Scientist: The target is holo-[acyl-carrier-protein] synthase from Eubacteriales.

Target sequence: MILGTGIDIIEIQRISRVVNRRKNFMIRFFTSGEREYFYNNGKKRIESIAGYYAAKEAIAKSMGTGFSGFGWQEIEIKKLEKGQPQVFLWGKAKEEARKREIDHILLSISHCKEYAVAQAIAIGEKK

Starting minibinder sequence: GVNELISKLAELAIKDIDKFKKVFSDNFLPLDAGDFQKFIKTLRKKYKEYGLKDKKKFKKILKKIKKFAKKLKKESDEDDAELAEKFIKVIDSN

The two are predicted to dock like this:
């Protein structure tokens, strides 16, 4: 059953400015695996970063808390060869999902020239 | 997004200043001066929505936020310090 949903939209230009001006942004908001993925992604790097940022917001919203109990590094997004992103939770984020009986989180990311959007659906079984 | 963060920060500034400080510190790098102005506007709106009318108490909340922003500027790296300075300037203009 659907236990929660989250959606987020962000201006790609805002992310571009942050990446260019704030040297600690990438390290604070993304895992080493995510950063490696972005740097290997060539000229679509900024759009991917914006998409993953929106995705982490959407994931946190789908869990009912936002980022008020766990950090950005505790959500990790991995892209599989077949293109569908997969969500991994660590630390306090994982414990919050367990407490809410969330089995997994479905994620979709899209962008146009100016915006990135992400939707997350928390799936589980409520007793 | 950014608007939802601003709303949460405004709520916490009134209800739980210690949690406000943590959430702000963890999340504010993507914000700009316009977002800080929206925060002040949202803070005033939420203060009234919660039935609070004491202007002295509202000014004390702003003073606590400014003190925190000054500490953040003093104790932080260049990125955090620059944003904290913009936040201080917005507080001072309101």
């Amino acid at each position: 059953m659907i236990l929660g949903t989250g959606i987020d939209i962000i201006e790609i230009q805002r992310i571009s400015r942050v990446v260019n001006r704030r040297k600690n942004f990438m390290i604070r908001f993304f895992t080493s695996g995510e950063r490696e993925y972005f740097y290997n992604n060539g000229k679509k790097r900024i759009e991917s970063i914006a998409g993953y940022y929106a995705a982490k917001e959407a994931i946190a919203k789908s869990m009912g808390t936002g980022f008020s109990g766990f950090g950005w590094q505790e959500i990790e997004i991995k892209k599989l060869e077949k293109g569908q992103p997969q969500v991994f939770l660590w630390g306090k984020a994982k414990e919050e999902a367990r407490k809410r009986e969330i089995d997994h989180i479905l994620l979709s990311i899209s962008h146009c020239k100016e915006y990135a959007v992400a939707q997350a659906i928390a799936i589980g079984e409520k007793k | 997004g950014v608007n939802e963060l601003i709303s949460k920060l405004a709520e916490l500034a009134i209800k739980d200043i210690d949690k406000f400080k943590k959430v702000f510190s963890d999340n504010f790098l993507p914000l700009d001066a316009g977002d800080f102005q929206k925060f002040i506007k949202t803070l005033r709106k939420k203060y009234k929505e919660y039935g609070l009318k004491d202007k002295k108490k509202f000014k004390k909340i702003l003073k606590k936020i400014k003190k925190f922003a000054k500490k953040l500027k003093k104790e932080s790296d260049e990125d955090d310090a620059e944003l904290a300075e913009k936040f201080i300037k917005v507080i001072d203009s309101n």

Colleague: All structures and binding effects here are computed predictions, not laboratory measurements.

Scientist: What do the binder mutations Glu4Asp and Lys21Glu do?

Colleague: Predicted affinity is higher, and this variant becomes the running best. In helix 1, the shorter Asp4 keeps the salt bridge to target Lys61 and now also rests against it, though it remains near the like-charged target Asp8. Binder Gly1 gains a backbone hydrogen bond with target Ile9. Position 21 makes no lasting contact either way, but the two mutations' contributions cannot be separated.

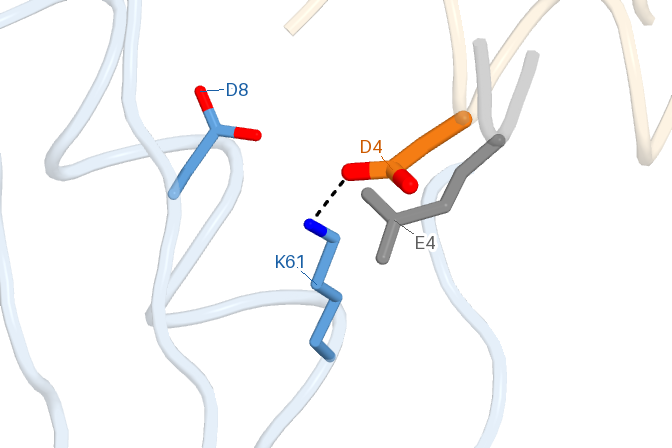
Glu4Asp, with the old side chain gray, the new one orange, and target Asp8 and Lys61 blue. In every panel, a dashed line is a polar contact in that particular model; a bond that most other predictions lack is treated as absent in the text.

Scientist: What about adding Asp32Glu and Gln37Glu?

Colleague: The modelled interface improves, so both are carried forward. In the running best, loop residue Asp32 only grazes target Arg14 and Arg17, whereas Glu32 forms salt bridges with both, plausibly because it reaches one carbon farther. Position 37, in helix 3, stays out of steady contact. Target Arg28 gains a hydrogen bond to the backbone of binder Ser25 and loses its salt bridge to binder Asp77.

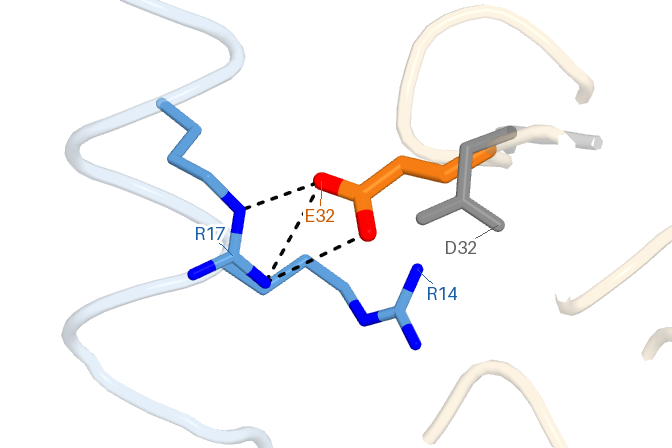
Asp32Glu beside target Arg14 and Arg17.

Scientist: And Asp77Thr with Glu82Tyr?

Colleague: The predicted effect is negative, and neither is kept. Loop residue Asp77 hydrogen-bonds to target Asn24, and Glu82 in helix 5 pairs with target Arg22. Neither replacement holds a contact. Removing acids from beside this basic stretch of the target probably explains the loss.

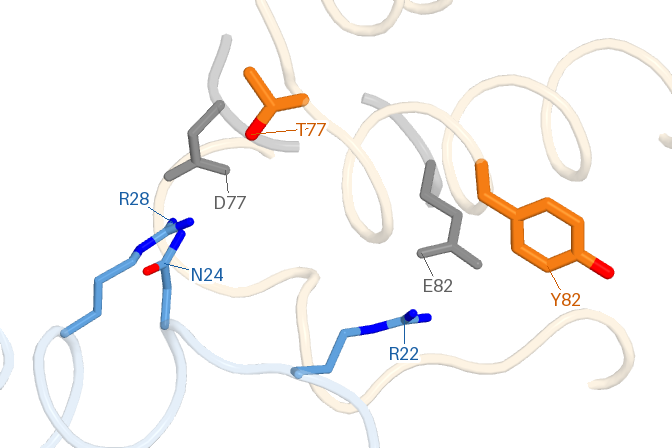
Glu82Tyr and Asp77Thr with target Arg22, Asn24 and Arg28.

Scientist: How does Glu32Lys fare alone?

Colleague: Predicted affinity is much lower. Glu32 bridges to target Arg14 and Arg17, but with lysine the binder has no reliable placement on the target. The likely cause is that attraction to those arginines turns into repulsion.

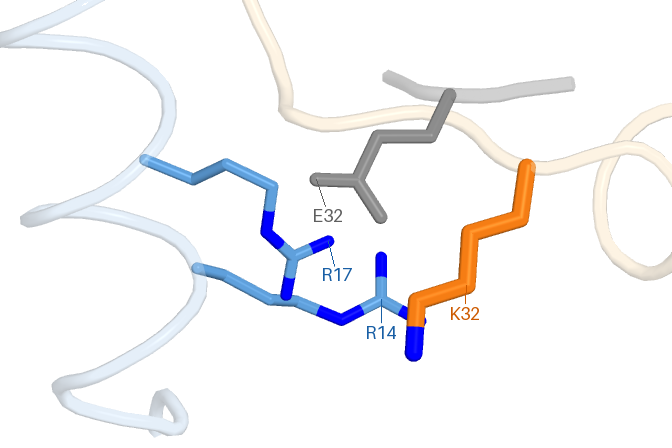
Glu32Lys near target Arg14 and Arg17.

Scientist: What happens with Gly1Asn and Lys19His?

Colleague: The modelled interface deteriorates sharply. In the running best, the Gly1 backbone hydrogen-bonds to target Asp8 and Ile9, while Lys19 in helix 2 just brushes target Ser68. The variant's position is too uncertain to read new contacts or to blame either mutation.

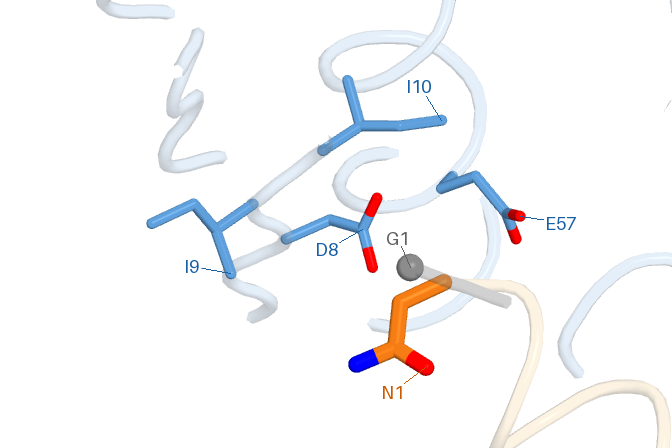
Gly1Asn with target Asp8, Ile9, Ile10 and Glu57.

Scientist: And Leu29Ile together with Asp79Trp?

Colleague: The pair is predicted to diminish binding greatly, leaving no dependable arrangement. Leu29 in helix 2 nestles against target Phe25, Arg28 and Phe29. Asp79 in helix 5 lies against target Arg22 and hydrogen-bonds to the backbone of target Lys23 and Asn24. Isoleucine's different branching may fit poorly, and tryptophan cannot accept hydrogen bonds as aspartate does.

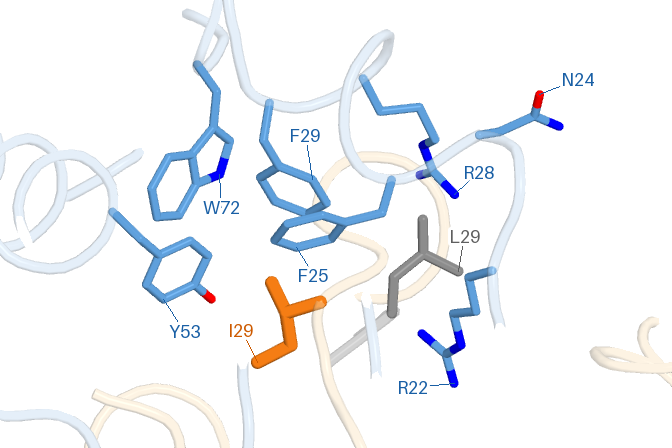
Leu29Ile among target residues including Phe25, Arg28 and Phe29.

Scientist: What about Gly1Arg with Glu82Met?

Colleague: The predicted effect is strongly negative, and the binder cannot be placed with confidence. Neutral methionine cannot reproduce the Glu82 salt bridge to target Arg22. Arginine adds bulk where the Gly1 backbone meets target Asp8 and Ile9. Either could be responsible.

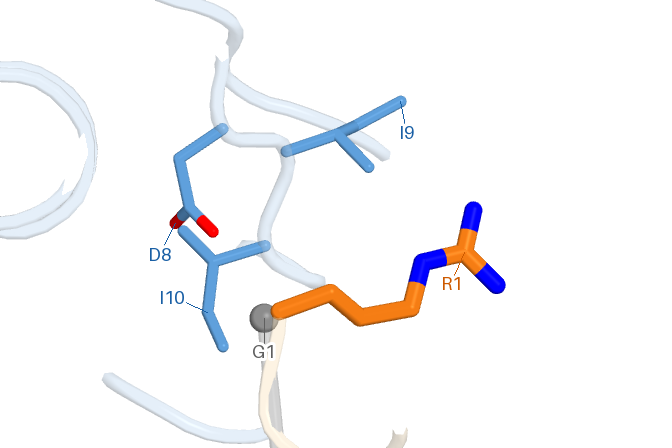
Gly1Arg, laid onto the earlier design's pose, with target Asp8, Ile9 and Ile10.

Scientist: What does Glu32Phe do?

Colleague: Predicted affinity is far lower, with no well-defined complex. An aromatic ring can stack against arginine, but here it seems no substitute for the salt bridges to target Arg14 and Arg17. Together with the lysine result, this suggests that the negative charge itself matters.

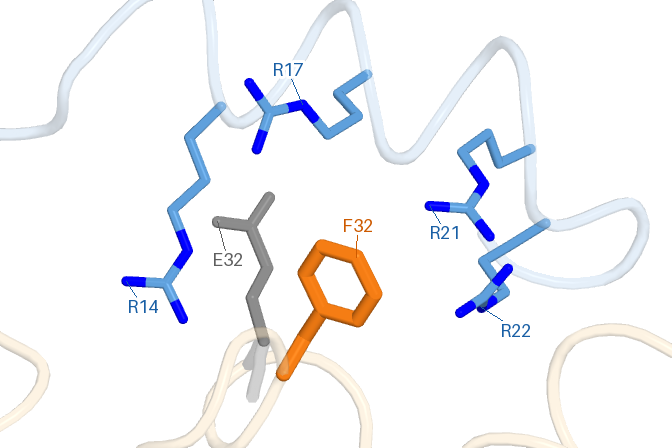
Glu32Phe with target Arg14, Arg17, Arg21 and Arg22.

Scientist: And Ser25Asp?

Colleague: The modelled interface deteriorates severely. This helix 2 position keeps its backbone hydrogen bond to target Arg28, while binder Gly1 loses its bond with target Ile9. The contacts do not explain so large a drop, but extra negative charge evidently does not help everywhere.

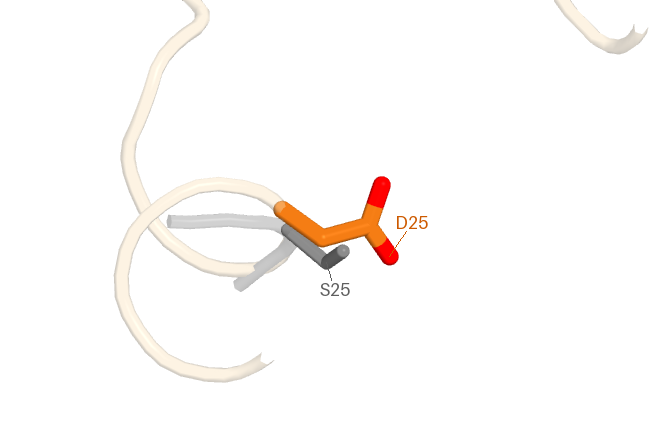
Ser25Asp, with no target residue close enough to be drawn.

Scientist: How about Gly1Asn paired with Asp26Tyr?

Colleague: Predicted affinity is much lower, and the binder's placement is unresolved. Asp26 in helix 2 only skims target Phe29 and Trp72, whereas Gly1 bonds to target Asp8 and Ile9. Both variants containing Gly1Asn fare badly, which casts suspicion on it without isolating it.

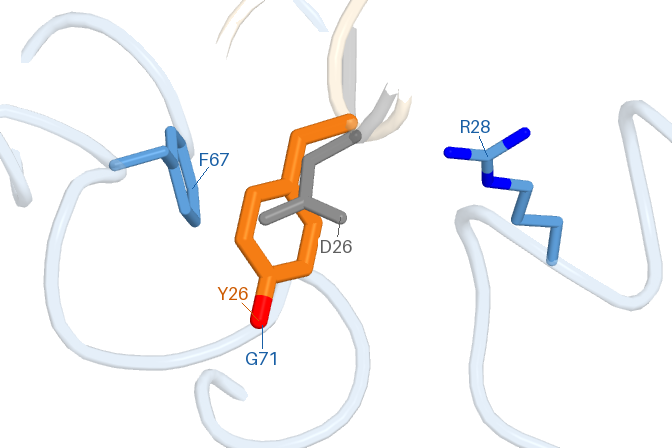
Asp26Tyr with target Arg28, Phe67 and Gly71.

Scientist: What comes of Leu31Glu and Leu83Tyr?

Colleague: They are predicted to diminish binding substantially. Loop residue Leu31 has only marginal contact with target Arg14, and Leu83 in helix 5 leans on target Arg22. No trustworthy complex emerges for the variant. Replacing these leucines might disturb the binder's own packing, but that is conjecture.

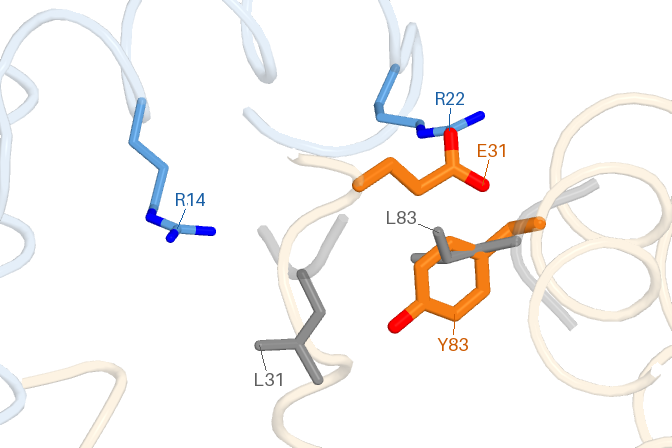
Leu83Tyr and Leu31Glu, laid onto the earlier design's pose, with target Arg14 and Arg22.

Scientist: And Gly1Tyr with Asp77Gln?

Colleague: The predicted effect is again strongly negative, with no reliable view of the new contacts. A large ring may crowd the backbone bonds from position 1 to target Asp8 and Ile9. Glutamine also changes the length and charge of the side chain that bonds to target Asn24.

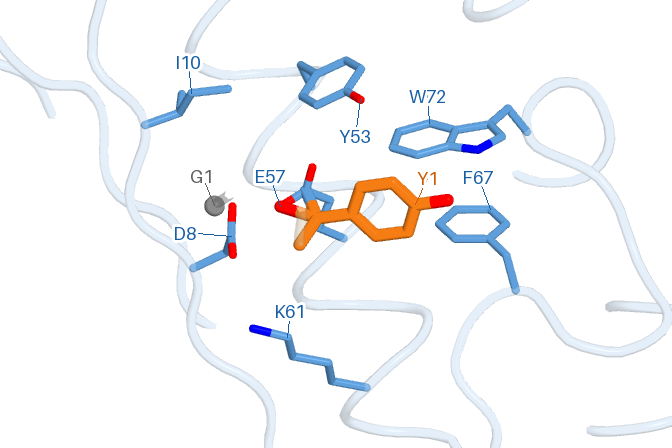
Gly1Tyr among target residues including Asp8, Ile10, Tyr53 and Glu57.

Scientist: What about Asp35Leu and Leu83Phe?

Colleague: Predicted affinity is far lower, and the docking is uncertain. Asp35 in helix 3 forms a salt bridge with target Arg14, which leucine cannot do. Phenylalanine puts a rigid ring where Leu83 meets target Arg22. Both aromatic replacements at position 83 come with another mutation, so their own effect is unknown.

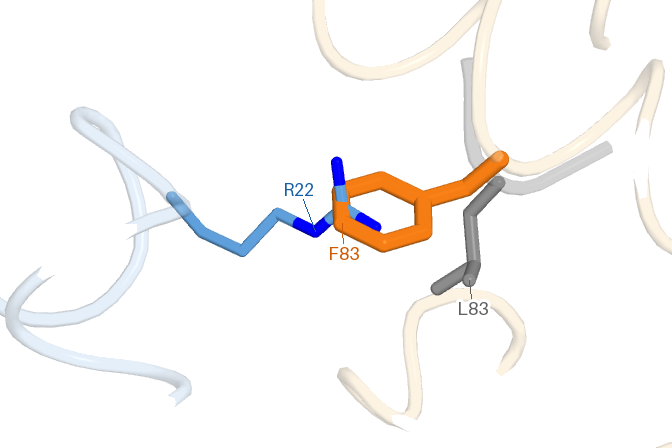
Leu83Phe, laid onto the earlier design's pose, beside target Arg22.

Scientist: How does Pro30Ile fare?

Colleague: It is predicted to boost binding and joins the running best. In helix 2, Pro30 touches target Tyr53 and makes a backbone hydrogen bond to target Arg14. Ile30 keeps both and adds packing against target Arg14, Val18 and Phe25, so it probably fills this largely hydrophobic patch better. Elsewhere, binder Asp4 and Leu5 settle against target Phe67, and the Gly1 backbone bonds to target Glu57. Binder Leu29 loses its packing with target Phe29, as does binder Asp79 with target Arg22.

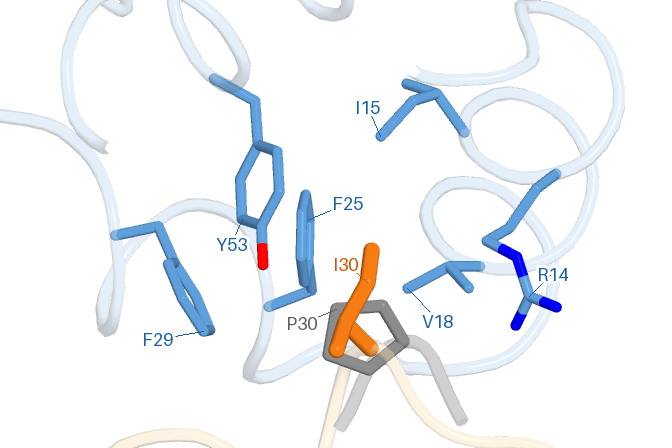
Pro30Ile with target Arg14, Ile15, Val18, Phe25, Phe29 and Tyr53.

Scientist: And Gly1Ser with Ile91Leu?

Colleague: The predicted effect is positive, making this the running best. Ser1 makes the same backbone hydrogen bonds to target Asp8 and Glu57 as glycine, and position 91 in helix 5 has no persistent target contact before or after. The contacts do not explain the gain, though position 1 can evidently accommodate a small side chain.

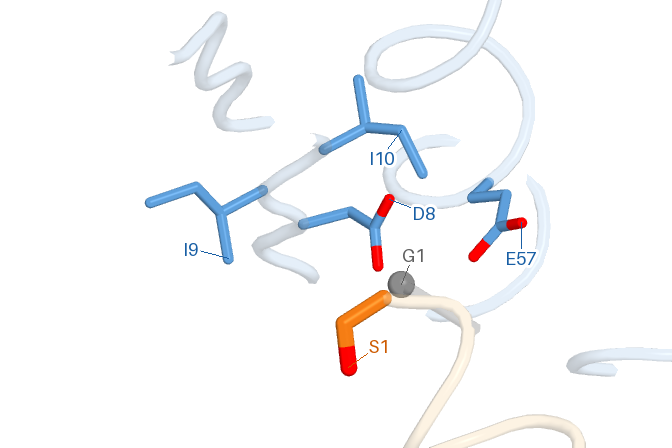
Gly1Ser with target Asp8, Ile9, Ile10 and Glu57.

Scientist: What do Leu5Lys and Leu31Val do?

Colleague: The modelled interface deteriorates greatly. In helix 1, Lys5 trades leucine's packing against target Phe67 for a salt bridge with target Glu57. Binder Ser1 loses its bond to that glutamate, and binder Asp4 loses its contact with the same phenylalanine. Val31 remains peripheral. The new salt bridge seems not to repay what it displaces, although valine could contribute to the loss.

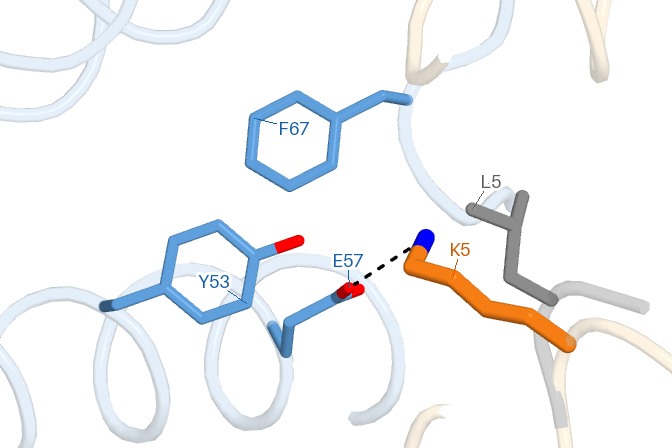
Leu5Lys with target Tyr53, Glu57 and Phe67.

Scientist: What about Glu32Arg?

Colleague: Predicted affinity is lower. In the running best, Glu32 pairs with target Arg14, Arg17 and Arg21. Arg32 loses those bridges and brings positive charge close to the first two. A new contact between binder Val23 and target Ser68 apparently does not offset this, so glutamate stays.

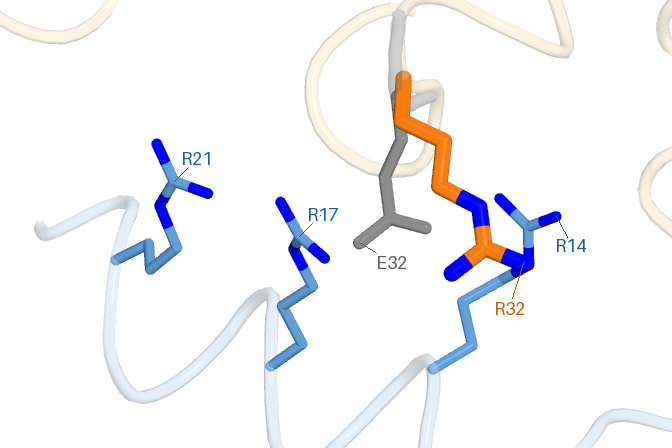
Glu32Arg with target Arg14, Arg17 and Arg21.

Scientist: And Ser1Gly with Asn27Lys?

Colleague: The pair is predicted to diminish binding and is not kept. In helix 2, Lys27 still lies against target Trp72 but loses asparagine's hydrogen bond to it, while gaining a salt bridge to target Glu57 and packing with target Phe67. Binder position 1 loses its bond to that glutamate, and binder Asp4 parts from that phenylalanine. As with Lys5, a lysine may be competing with the binder's N-terminus, but the return to glycine could also matter.

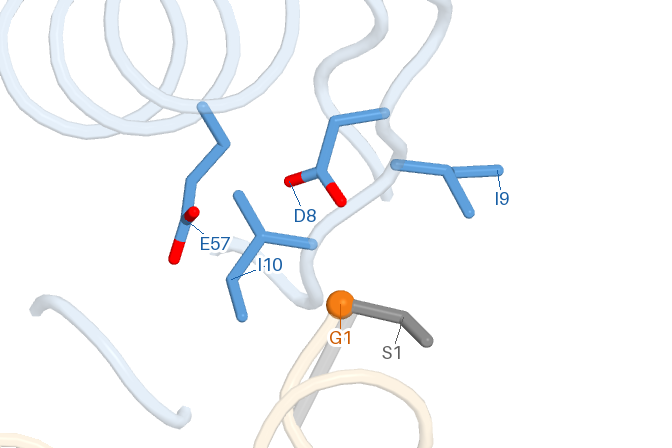
Ser1Gly with target Asp8, Ile9, Ile10 and Glu57.

Scientist: Which design is best overall?

Colleague: The one carrying Gly1Ser, Glu4Asp, Lys21Glu, Pro30Ile, Asp32Glu, Gln37Glu and Ile91Leu. Its predicted affinity is far higher than the starting design's, and its interface is modelled with confidence.

Final sequence: SVNDLISKLAELAIKDIDKFEKVFSDNFLILEAGDFEKFIKTLRKKYKEYGLKDKKKFKKILKKIKKFAKKLKKESDEDDAELAEKFIKVLDSN

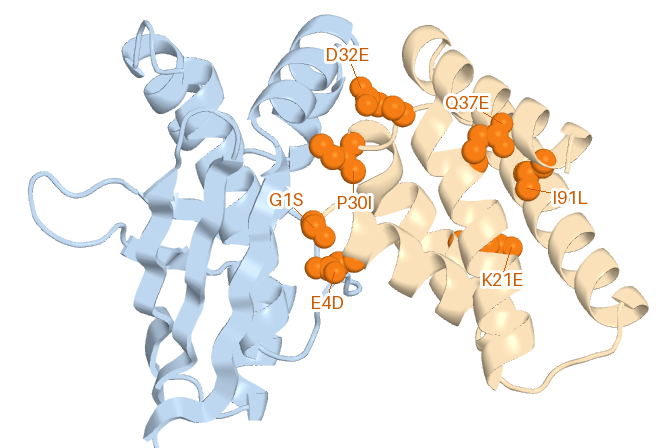
The final complex, with the target pale blue, the binder pale orange, and side chains that differ from the start as orange spheres.

Scientist: So what does this target want from a binder?

Colleague: The predictions favor acids facing its arginines. The clearest case is binder Glu32 against target Arg14, Arg17 and Arg21. Binder Asp35, Asp80 and Glu82 likewise pair with target Arg14, Arg28 and Arg22, respectively.

They also favor aliphatic side chains on the target's aromatic patches: Ile30 against target Phe25 and Tyr53, Leu29 against target Phe25, and Leu5 against target Phe67. Polar support comes from a small residue at position 1, whose backbone reaches target Asp8 and Glu57, from Asp4 at target Lys61, Asn27 at target Trp72, and Asp77 at target Asn24.

Single mutations argue against a basic residue or phenylalanine at binder position 32, and against aspartate at 25. Less certainly, paired mutations argue against residues larger than serine at 1, lysine at 5 or 27, aromatics at 83, and removing the acids at 35, 77, 79 or 82.